A tryptophan followed directly by a methionine is the most distinctive feature of this site, a broad, greasy surface with charged residues not far off. The target is a surface antigen domain-containing protein from Thiomonas, and the binder is a nanobody. Nothing here was measured: the structures were modelled, and every verdict on binding is a prediction drawn from a modelled interface.

Target sequence: MRHKSWFMAIATVAMVSTAWADNWMPVLKNTPLQRFSQADINQLSEEGAAFLGSDATLLEWRNPESRAGGSFKLIASNTQEGRLCKTFRVTLYTPRDPAKSARLRACRQPAGEWRLVP

Starting nanobody: EVQLVESGGGLVQPGGSLRLSCAASGYTSFIVRMGWYRQAPGKGREFVAAIRSSGSTNYADSVKGRFTISRDNSKNTVYLQMNSLRAEDTAVYYCAASVLFSSTPDYWGQGTQVTVSS

Predicted structure:
Amino acid sequence: MRHKSWFMAIATVAMVSTAWADNWMPVLKNTPLQRFSQADINQLSEEGAAFLGSDATLLEWRNPESRAGGSFKLIASNTQEGRLCKTFRVTLYTPRDPAKSARLRACRQPAGEWRLVP
Amino acid sequence: EVQLVESGGGLVQPGGSLRLSCAASGYTSFIVRMGWYRQAPGKGREFVAAIRSSGSTNYADSVKGRFTISRDNSKNTVYLQMNSLRAEDTAVYYCAASVLFSSTPDYWGQGTQVTVSS
Repeated sequence: MRHKSWFMAIATVAMVSTAWADNWMPVLKNTPLQRFSQADINQLSEEGAAFLGSDATLLEWRNPESRAGGSFKLIASNTQEGRLCKTFRVTLYTPRDPAKSARLRACRQPAGEWRLVP
Repeated sequence: EVQLVESGGGLVQPGGSLRLSCAASGYTSFIVRMGWYRQAPGKGREFVAAIRSSGSTNYADSVKGRFTISRDNSKNTVYLQMNSLRAEDTAVYYCAASVLFSSTPDYWGQGTQVTVSS
């Protein structure tokens, strides 16, 4: 099955339209991320990196000191322009804040590291 | 996005000291790690020191005991105190930052020159 290349020829809005390169950061504002301690944020990042680099479809975690935590759930996995990309739901909670979720996407870079994308 | 601005480089004699600063701006609440890399003429960029959002630090073996990384209370500025400088420490020093889920630097500063010569 062949992909039509005319979608790749639509470059008229490439630079101005890429202003959303950091759009994934505001999406996490709907979660209690701002109430996380620095230790919670560090653990969130390590658990997310581990989730992305594995074959897991679900990863749950909790910081036993703060009792903040969350989960990562795979929604979709695909190859986009030769790069493996994952769409996933991140769920975050604290003892004071009920669980809230956000939808994120990350793609694997040539050196094997993952980066969040719009 | 995140921007990083280094300062504090200069010319110093062997055995001397310098303090580098790196100020982060933009979406800084998602930074999970800040640190320093350096690149000597004709060599690749090498790791120097890093501090995680949790406060934990790590250093390259070549600088342990001589360099100290720290950060201010806002966590938007990191410092590299460089003591007992040697000619081999001559390099462009780059500030780097990692954001959520990344195990490698996502953002780089423009660099600041450190020259150790008698």

Both chains are numbered sequentially from their first residue, so the nanobody positions do not follow an antibody scheme. The tryptophan and methionine are the target's W24 and M25. In the starting model they met the binder's F30 (CDR1) and V99 (CDR3), while Y27 (CDR1) lay on M25 and P26. F101, in CDR3, filled a pocket made by the target's L44, S45, G48, F72, F88, L104 and L116. Charge pairs sat around this core: binder R52 with target E46, and binder D106 with target R115. Each step below mutated the incumbent, meaning the best design so far, which at first was the starting nanobody.

Step 1 combined F30L in CDR1 with P105E in CDR3. The pair was evaluated for its effect on binding to the target, and the predicted call was strongly unfavorable, so the incumbent stayed. F30 had packed on the target's W24, M25, L28 and L33, and the backbone of P105 had hydrogen-bonded to R115. The variant had no reliable modelled pose, so its new contacts can't be read. Leucine keeps the grease but loses the aromatic ring, which may have mattered beside W24; P105E could equally have been responsible.

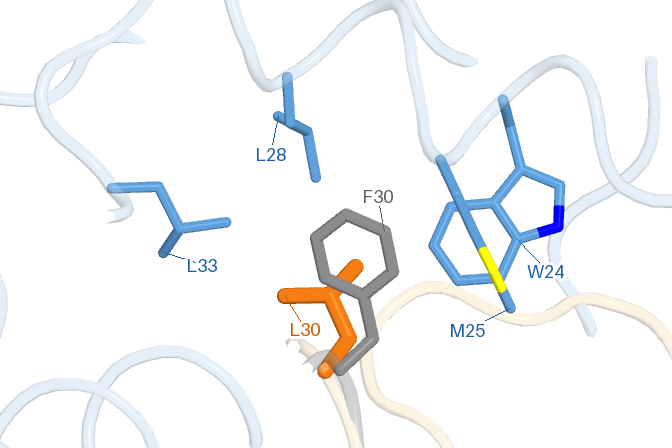
F30L, with the old side chain in gray, the new one in orange and the target's W24, M25, L28 and L33 in blue. Here and below, any dashes link polar atoms that lie close in one sampled model; the discussion ignores those that don't recur across predictions.

Step 2 was Y27F, also in CDR1. This variant was predicted to bind the target less tightly than the incumbent, and it was not carried forward. Y27 had packed on the target's M25 and P26. Phenylalanine keeps the ring and drops only the hydroxyl, so that polar group probably did something useful, although no hydrogen bond from it was seen. The variant's own pose was too uncertain to show what changed.

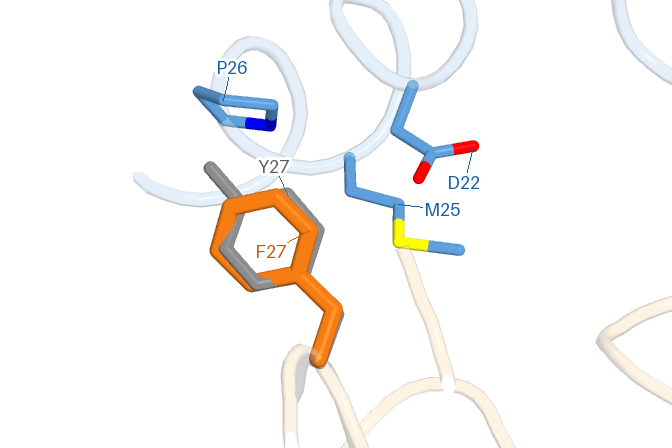
Y27F near the target's D22, M25 and P26.

Step 3 was R33I, at the end of CDR1. Given this mutation, the model expected improved binding, and the variant became the new incumbent. Neither the arginine nor the isoleucine held a steady contact with the target, so the contacts don't explain the gain. An indirect effect within the nanobody is possible, but the model doesn't show one.

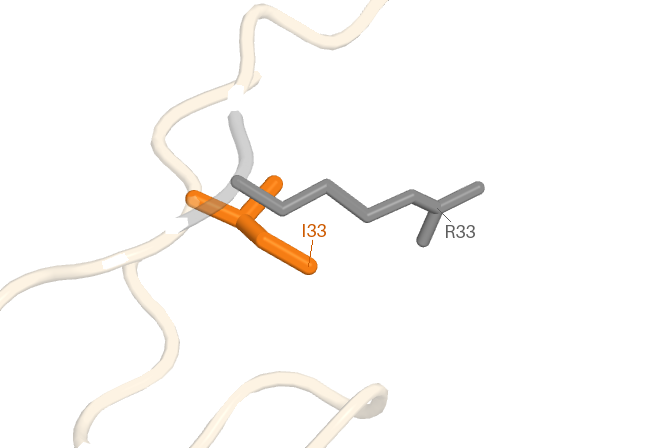
R33I, with no target residue close enough to be drawn.

Step 4 was S54R in CDR2. Relative to the incumbent, predicted binding deteriorated badly, and the mutation was dropped. S54 was a small side chain resting against the target's N42. Arginine is much longer and carries a charge, and its bulk was probably hard to fit where serine had sat. No dependable pose was available to test that reading.

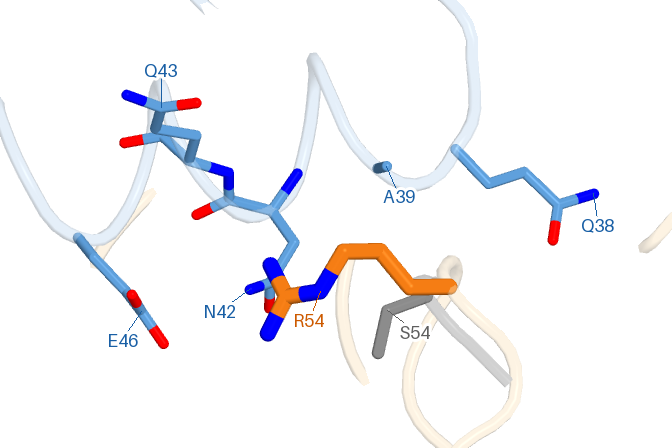
S54R near the target's Q38, A39, N42, Q43 and E46.

Step 5 was F30S, this time with no partner mutation. It was evaluated for its effect on binding to the target, and the predicted call was unfavorable by a wide margin; the incumbent stayed. The phenylalanine had covered W24, M25, L28 and L33 on the target. Serine is small and polar, so it probably could not replace that greasy contact, though its placement was again uncertain.

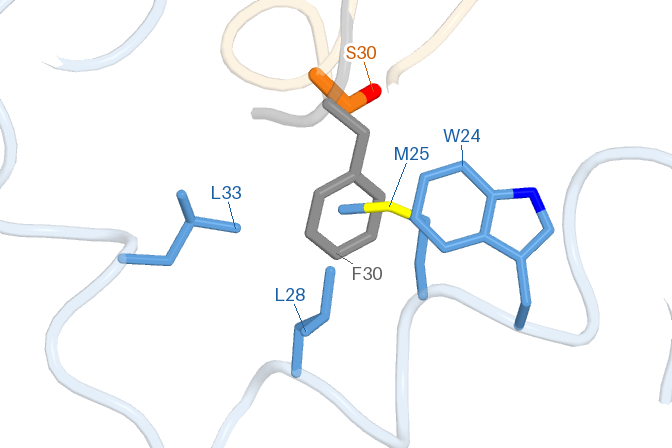
F30S near the target's W24, M25, L28 and L33.

Step 6 was Y107F, near the end of CDR3. This variant was predicted to bind the target about as tightly as the incumbent, and it was not adopted. In this comparison both the tyrosine and the phenylalanine packed on the target's M25. That shared contact probably accounts for the similar result, and the hydroxyl seemed to add little. Elsewhere, F101 lost its contact with L104, with no visible penalty overall.

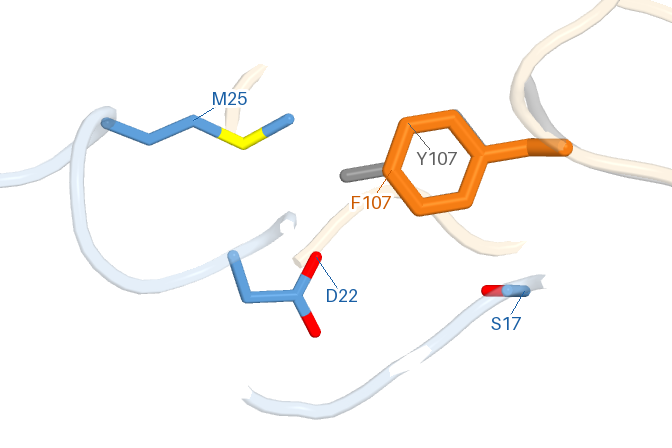
Y107F near the target's S17, D22 and M25.

Step 7 paired S54T in CDR2 with V99G in CDR3. Given the two together, the model expected sharply diminished binding, and the incumbent stayed. S54 had rested on the target's N42 and V99 on W24. Glycine has no side chain to offer the tryptophan, which is a likely cost, but the threonine may have contributed too. The pose was unreliable, and the pair doesn't separate them.

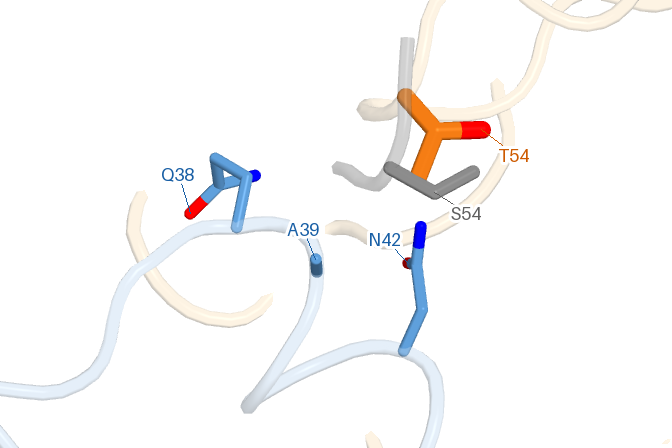
S54T near the target's Q38, A39 and N42.

Step 8 paired S103R with D106Y, both in CDR3. Relative to the incumbent, predicted binding improved, and the pair was carried forward. S103 had made only slight contact with the target's E113; R103 packed on it, formed a salt bridge with it and added a backbone hydrogen bond. D106 gave up its salt bridge with R115, but Y106 hydrogen-bonded to D22 and W24 and packed on D22, W24 and R115. Opposite charge at 103 and an aromatic ring at 106 both plausibly suited their neighbors, but their shares are unknown. The pose also shifted: Y27 and S29 gained contacts with Q34, S29 reached L33, and F30 lost L33.

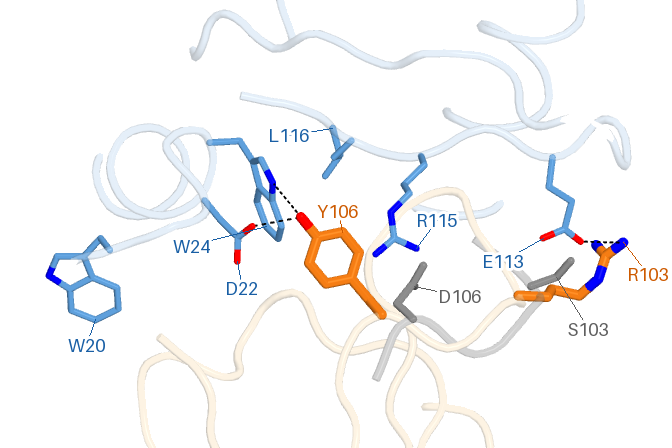
D106Y and S103R near the target's W20, D22, W24, E113, R115 and L116.

Step 9 paired P105S with Y107N in CDR3. The two were evaluated together for their effect on binding to the target, and the predicted call was heavily unfavorable; the incumbent stayed. P105 had only grazed R115, while Y107 had hydrogen-bonded to D22. Neither replacement held a steady contact, and the binder settled in a different pose. Asparagine lacks the ring that Y107F had kept, which may be part of the cause, but P105S can't be excluded.

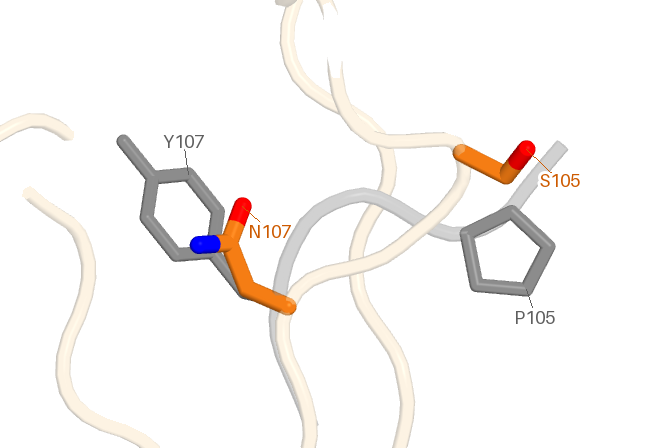
Y107N and P105S, with no target residue close enough to be drawn.

Step 10 paired F30S in CDR1 with R103N in CDR3. This variant was predicted to bind the target far less tightly than the incumbent, and it was dropped. F30 had packed on W24 and M25, and R103 had held E113 through its salt bridge. F30S had already scored very poorly alone on an earlier incumbent, so losing the aromatic ring probably weighed heavily again. What R103N added can't be told from this pair, whose pose was not dependable.

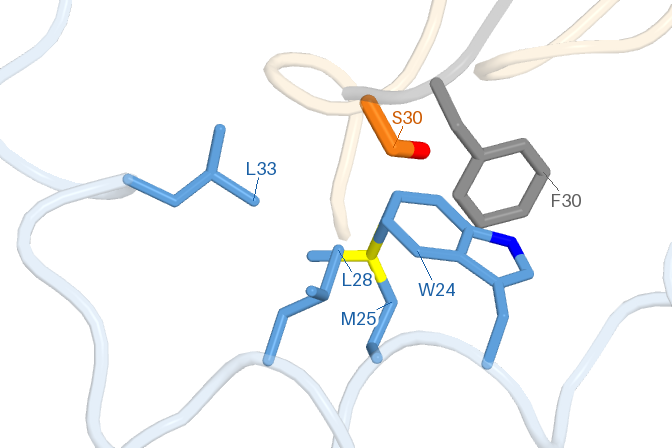
F30S near the target's W24, M25, L28 and L33.

Step 11 paired F101Y with Y106F in CDR3. Given both mutations, the model expected greatly diminished binding, and the incumbent stayed. F101 sat deep among the target's L44, L52, F72, F88, L104 and L116, with its backbone hydrogen-bonded to S45. A hydroxyl there would probably be unwelcome in such greasy surroundings. Y106F also removed a hydroxyl from a residue that had bonded to D22 and W24, so the blame remains shared, and the new pose was unclear.

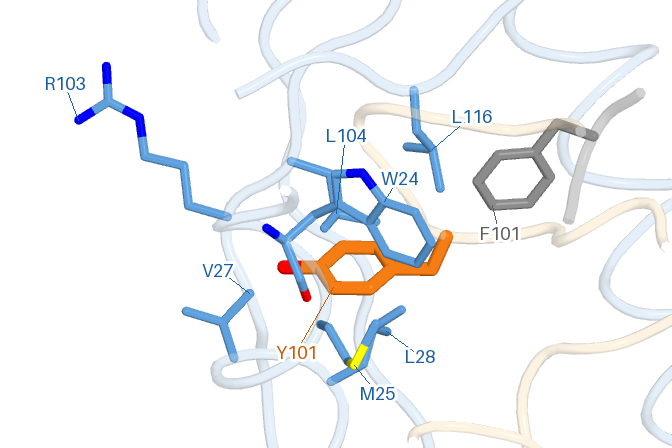
F101Y near the target's W24, M25, V27, L28, R103, L104 and L116.

Step 12 paired S29I in CDR1 with Y106F in CDR3. Relative to the incumbent, predicted binding was essentially unchanged, and the pair was not adopted. S29 had touched L33 and Q34; I29 touched L33 and I41. F106 lost the tyrosine's hydrogen bonds and kept only light contact with D22 and R115. F30 regained L33 and P105 regained its backbone bond to R115, while Y27 lost Q34. These gains and losses may have balanced out. The result also makes F101Y the likelier culprit in the previous step.

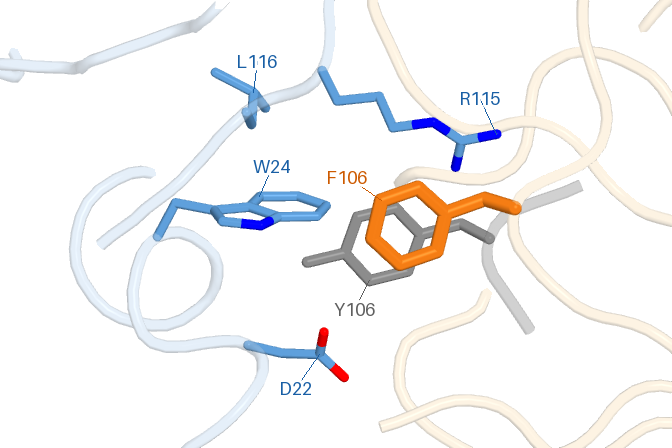
Y106F near the target's D22, W24, R115 and L116.

Step 13 paired V99I with R103N in CDR3. The two were evaluated together for their effect on binding to the target, and the predicted call was favorable; the pair became the incumbent. V99 had packed on W24, and the larger I99 reached L116 as well. N103 gave up the salt bridge but hydrogen-bonded to E113 through both side chain and backbone, and it packed on W6. Around them, N58 touched W6, while T104 and P105 hydrogen-bonded to R115. The extra greasy reach of isoleucine probably helped, though the pair doesn't isolate it.

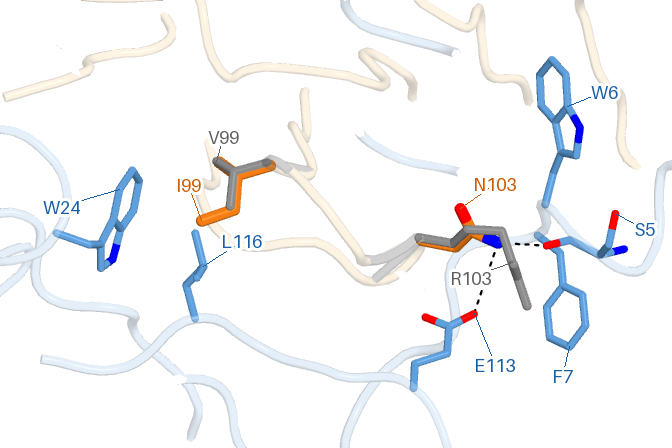
R103N and V99I near the target's S5, W6, F7, W24, E113 and L116.

Step 14 paired F101M with Y106V in CDR3. This variant was predicted to bind the target much less tightly than the incumbent, and it was not carried forward. The binder adopted a different pose, in which M101 had left the pocket and touched only L28, while V106 had lost D22, W24 and R115 and met I41 instead. Both mutations removed an aromatic ring, a probable cost, but their effects can't be divided.

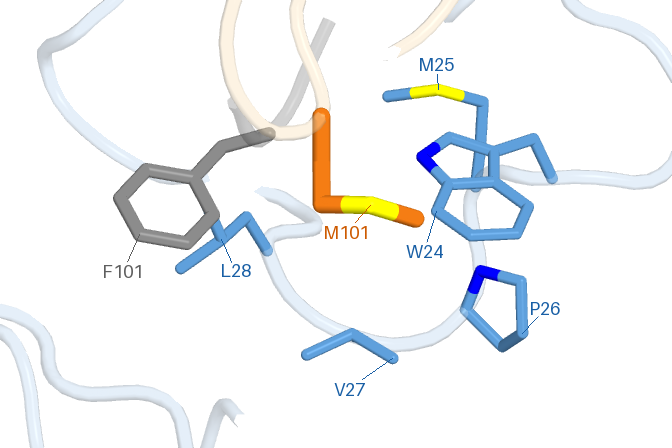
F101M near the target's W24, M25, P26, V27 and L28.

Step 15 paired Y27P in CDR1 with T104A in CDR3. Given these mutations, the model expected much weaker binding, and the incumbent stayed. Y27 had packed on M25, K29 and Q34; P27 kept only M25. A104 lost the hydrogen bond to R115, although its backbone found W114. The pose shifted, with S29 losing L33 and Q34 and F47 losing F7, while F30 and S53 gained contacts. Proline's smaller, non-aromatic side chain probably covered less, but either mutation could have done the damage.

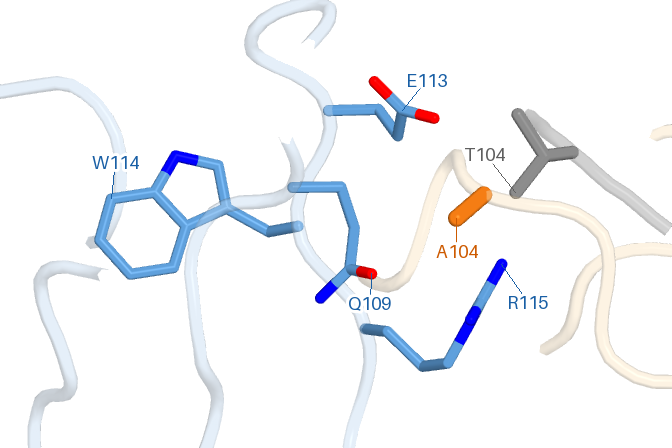
T104A near the target's Q109, E113, W114 and R115.

Step 16 paired I99E with Y106V in CDR3. Relative to the incumbent, predicted binding deteriorated severely, and the pair was dropped. E99 still touched W24 and gained a salt bridge with R115, but it lost L116. V106 kept R115 and lost every contact with S17, D22 and W24. The new charge pair evidently didn't make up for the rest; a charged group is probably a poor match for greasy L116.

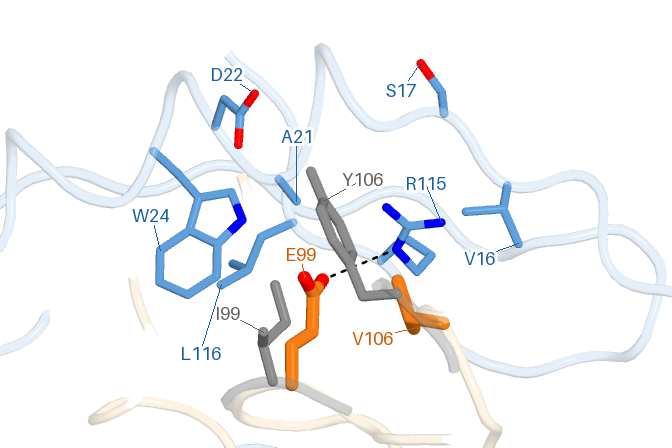
Y106V and I99E near the target's V16, S17, A21, D22, W24, R115 and L116.

Step 17 paired Y27E with I33Y in CDR1. The two were evaluated together for their effect on binding to the target, and the predicted call was unfavorable; the incumbent stayed. E27 kept M25 and K29 and formed a salt bridge with K29, but lost Q34. Residue 33 touched nothing on the target before or after. F30 gained L28 and L33, while S29 lost L33 and Q34. Losing the aromatic ring at 27 may have outweighed the new charge pair, but I33Y could also have contributed.

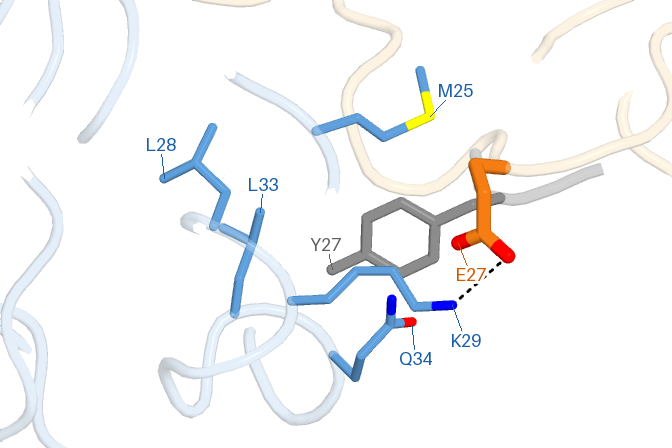
Y27E near the target's M25, L28, K29, L33 and Q34.

The best design overall was therefore the incumbent set at step 13, which carries R33I, V99I, S103N and D106Y relative to the start. It was predicted to bind far better than the starting nanobody.

Final nanobody: EVQLVESGGGLVQPGGSLRLSCAASGYTSFIVIMGWYRQAPGKGREFVAAIRSSGSTNYADSVKGRFTISRDNSKNTVYLQMNSLRAEDTAVYYCAASILFSNTPYYWGQGTQVTVSS

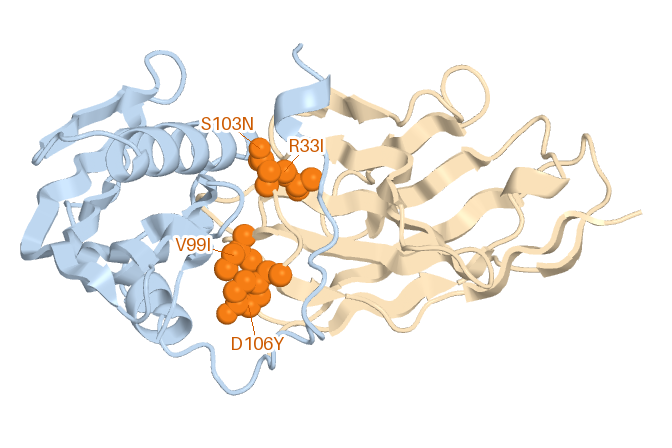
The whole final complex, target in pale blue and binder in pale orange, with the side chains that differ from the start as orange spheres.

The predictions favor a binder that covers this target's greasy surface with aromatic and aliphatic side chains and places polar groups around the edge. Position 30 wants phenylalanine against W24 and M25: serine alone was very costly, and leucine failed in a pair. Position 101 also favors phenylalanine, since tyrosine and methionine both failed there, though always with a partner. Position 27 favors tyrosine; even phenylalanine was worse, and proline and glutamate lost in pairs. Position 99 seems to want a branched greasy side chain that reaches W24 and L116, with glycine and glutamate best avoided.

Around that core, tyrosine at 106 suits D22, W24 and R115; phenylalanine was tolerated in one pair, while valine appeared only in losing pairs. Position 103 faces E113, where arginine and then asparagine came in with improved pairs, so a side chain able to hydrogen-bond looks useful. Position 54 should stay small, as arginine was clearly disfavored. An aromatic ring is a safe choice at 107, with or without the hydroxyl. Keeping P105 and T104 is prudent, though their replacements were tried only in losing pairs. Isoleucine at 33 helped without touching the target, for reasons the model leaves open. R52, paired with E46, was never varied, so its importance is only suggested by its contacts.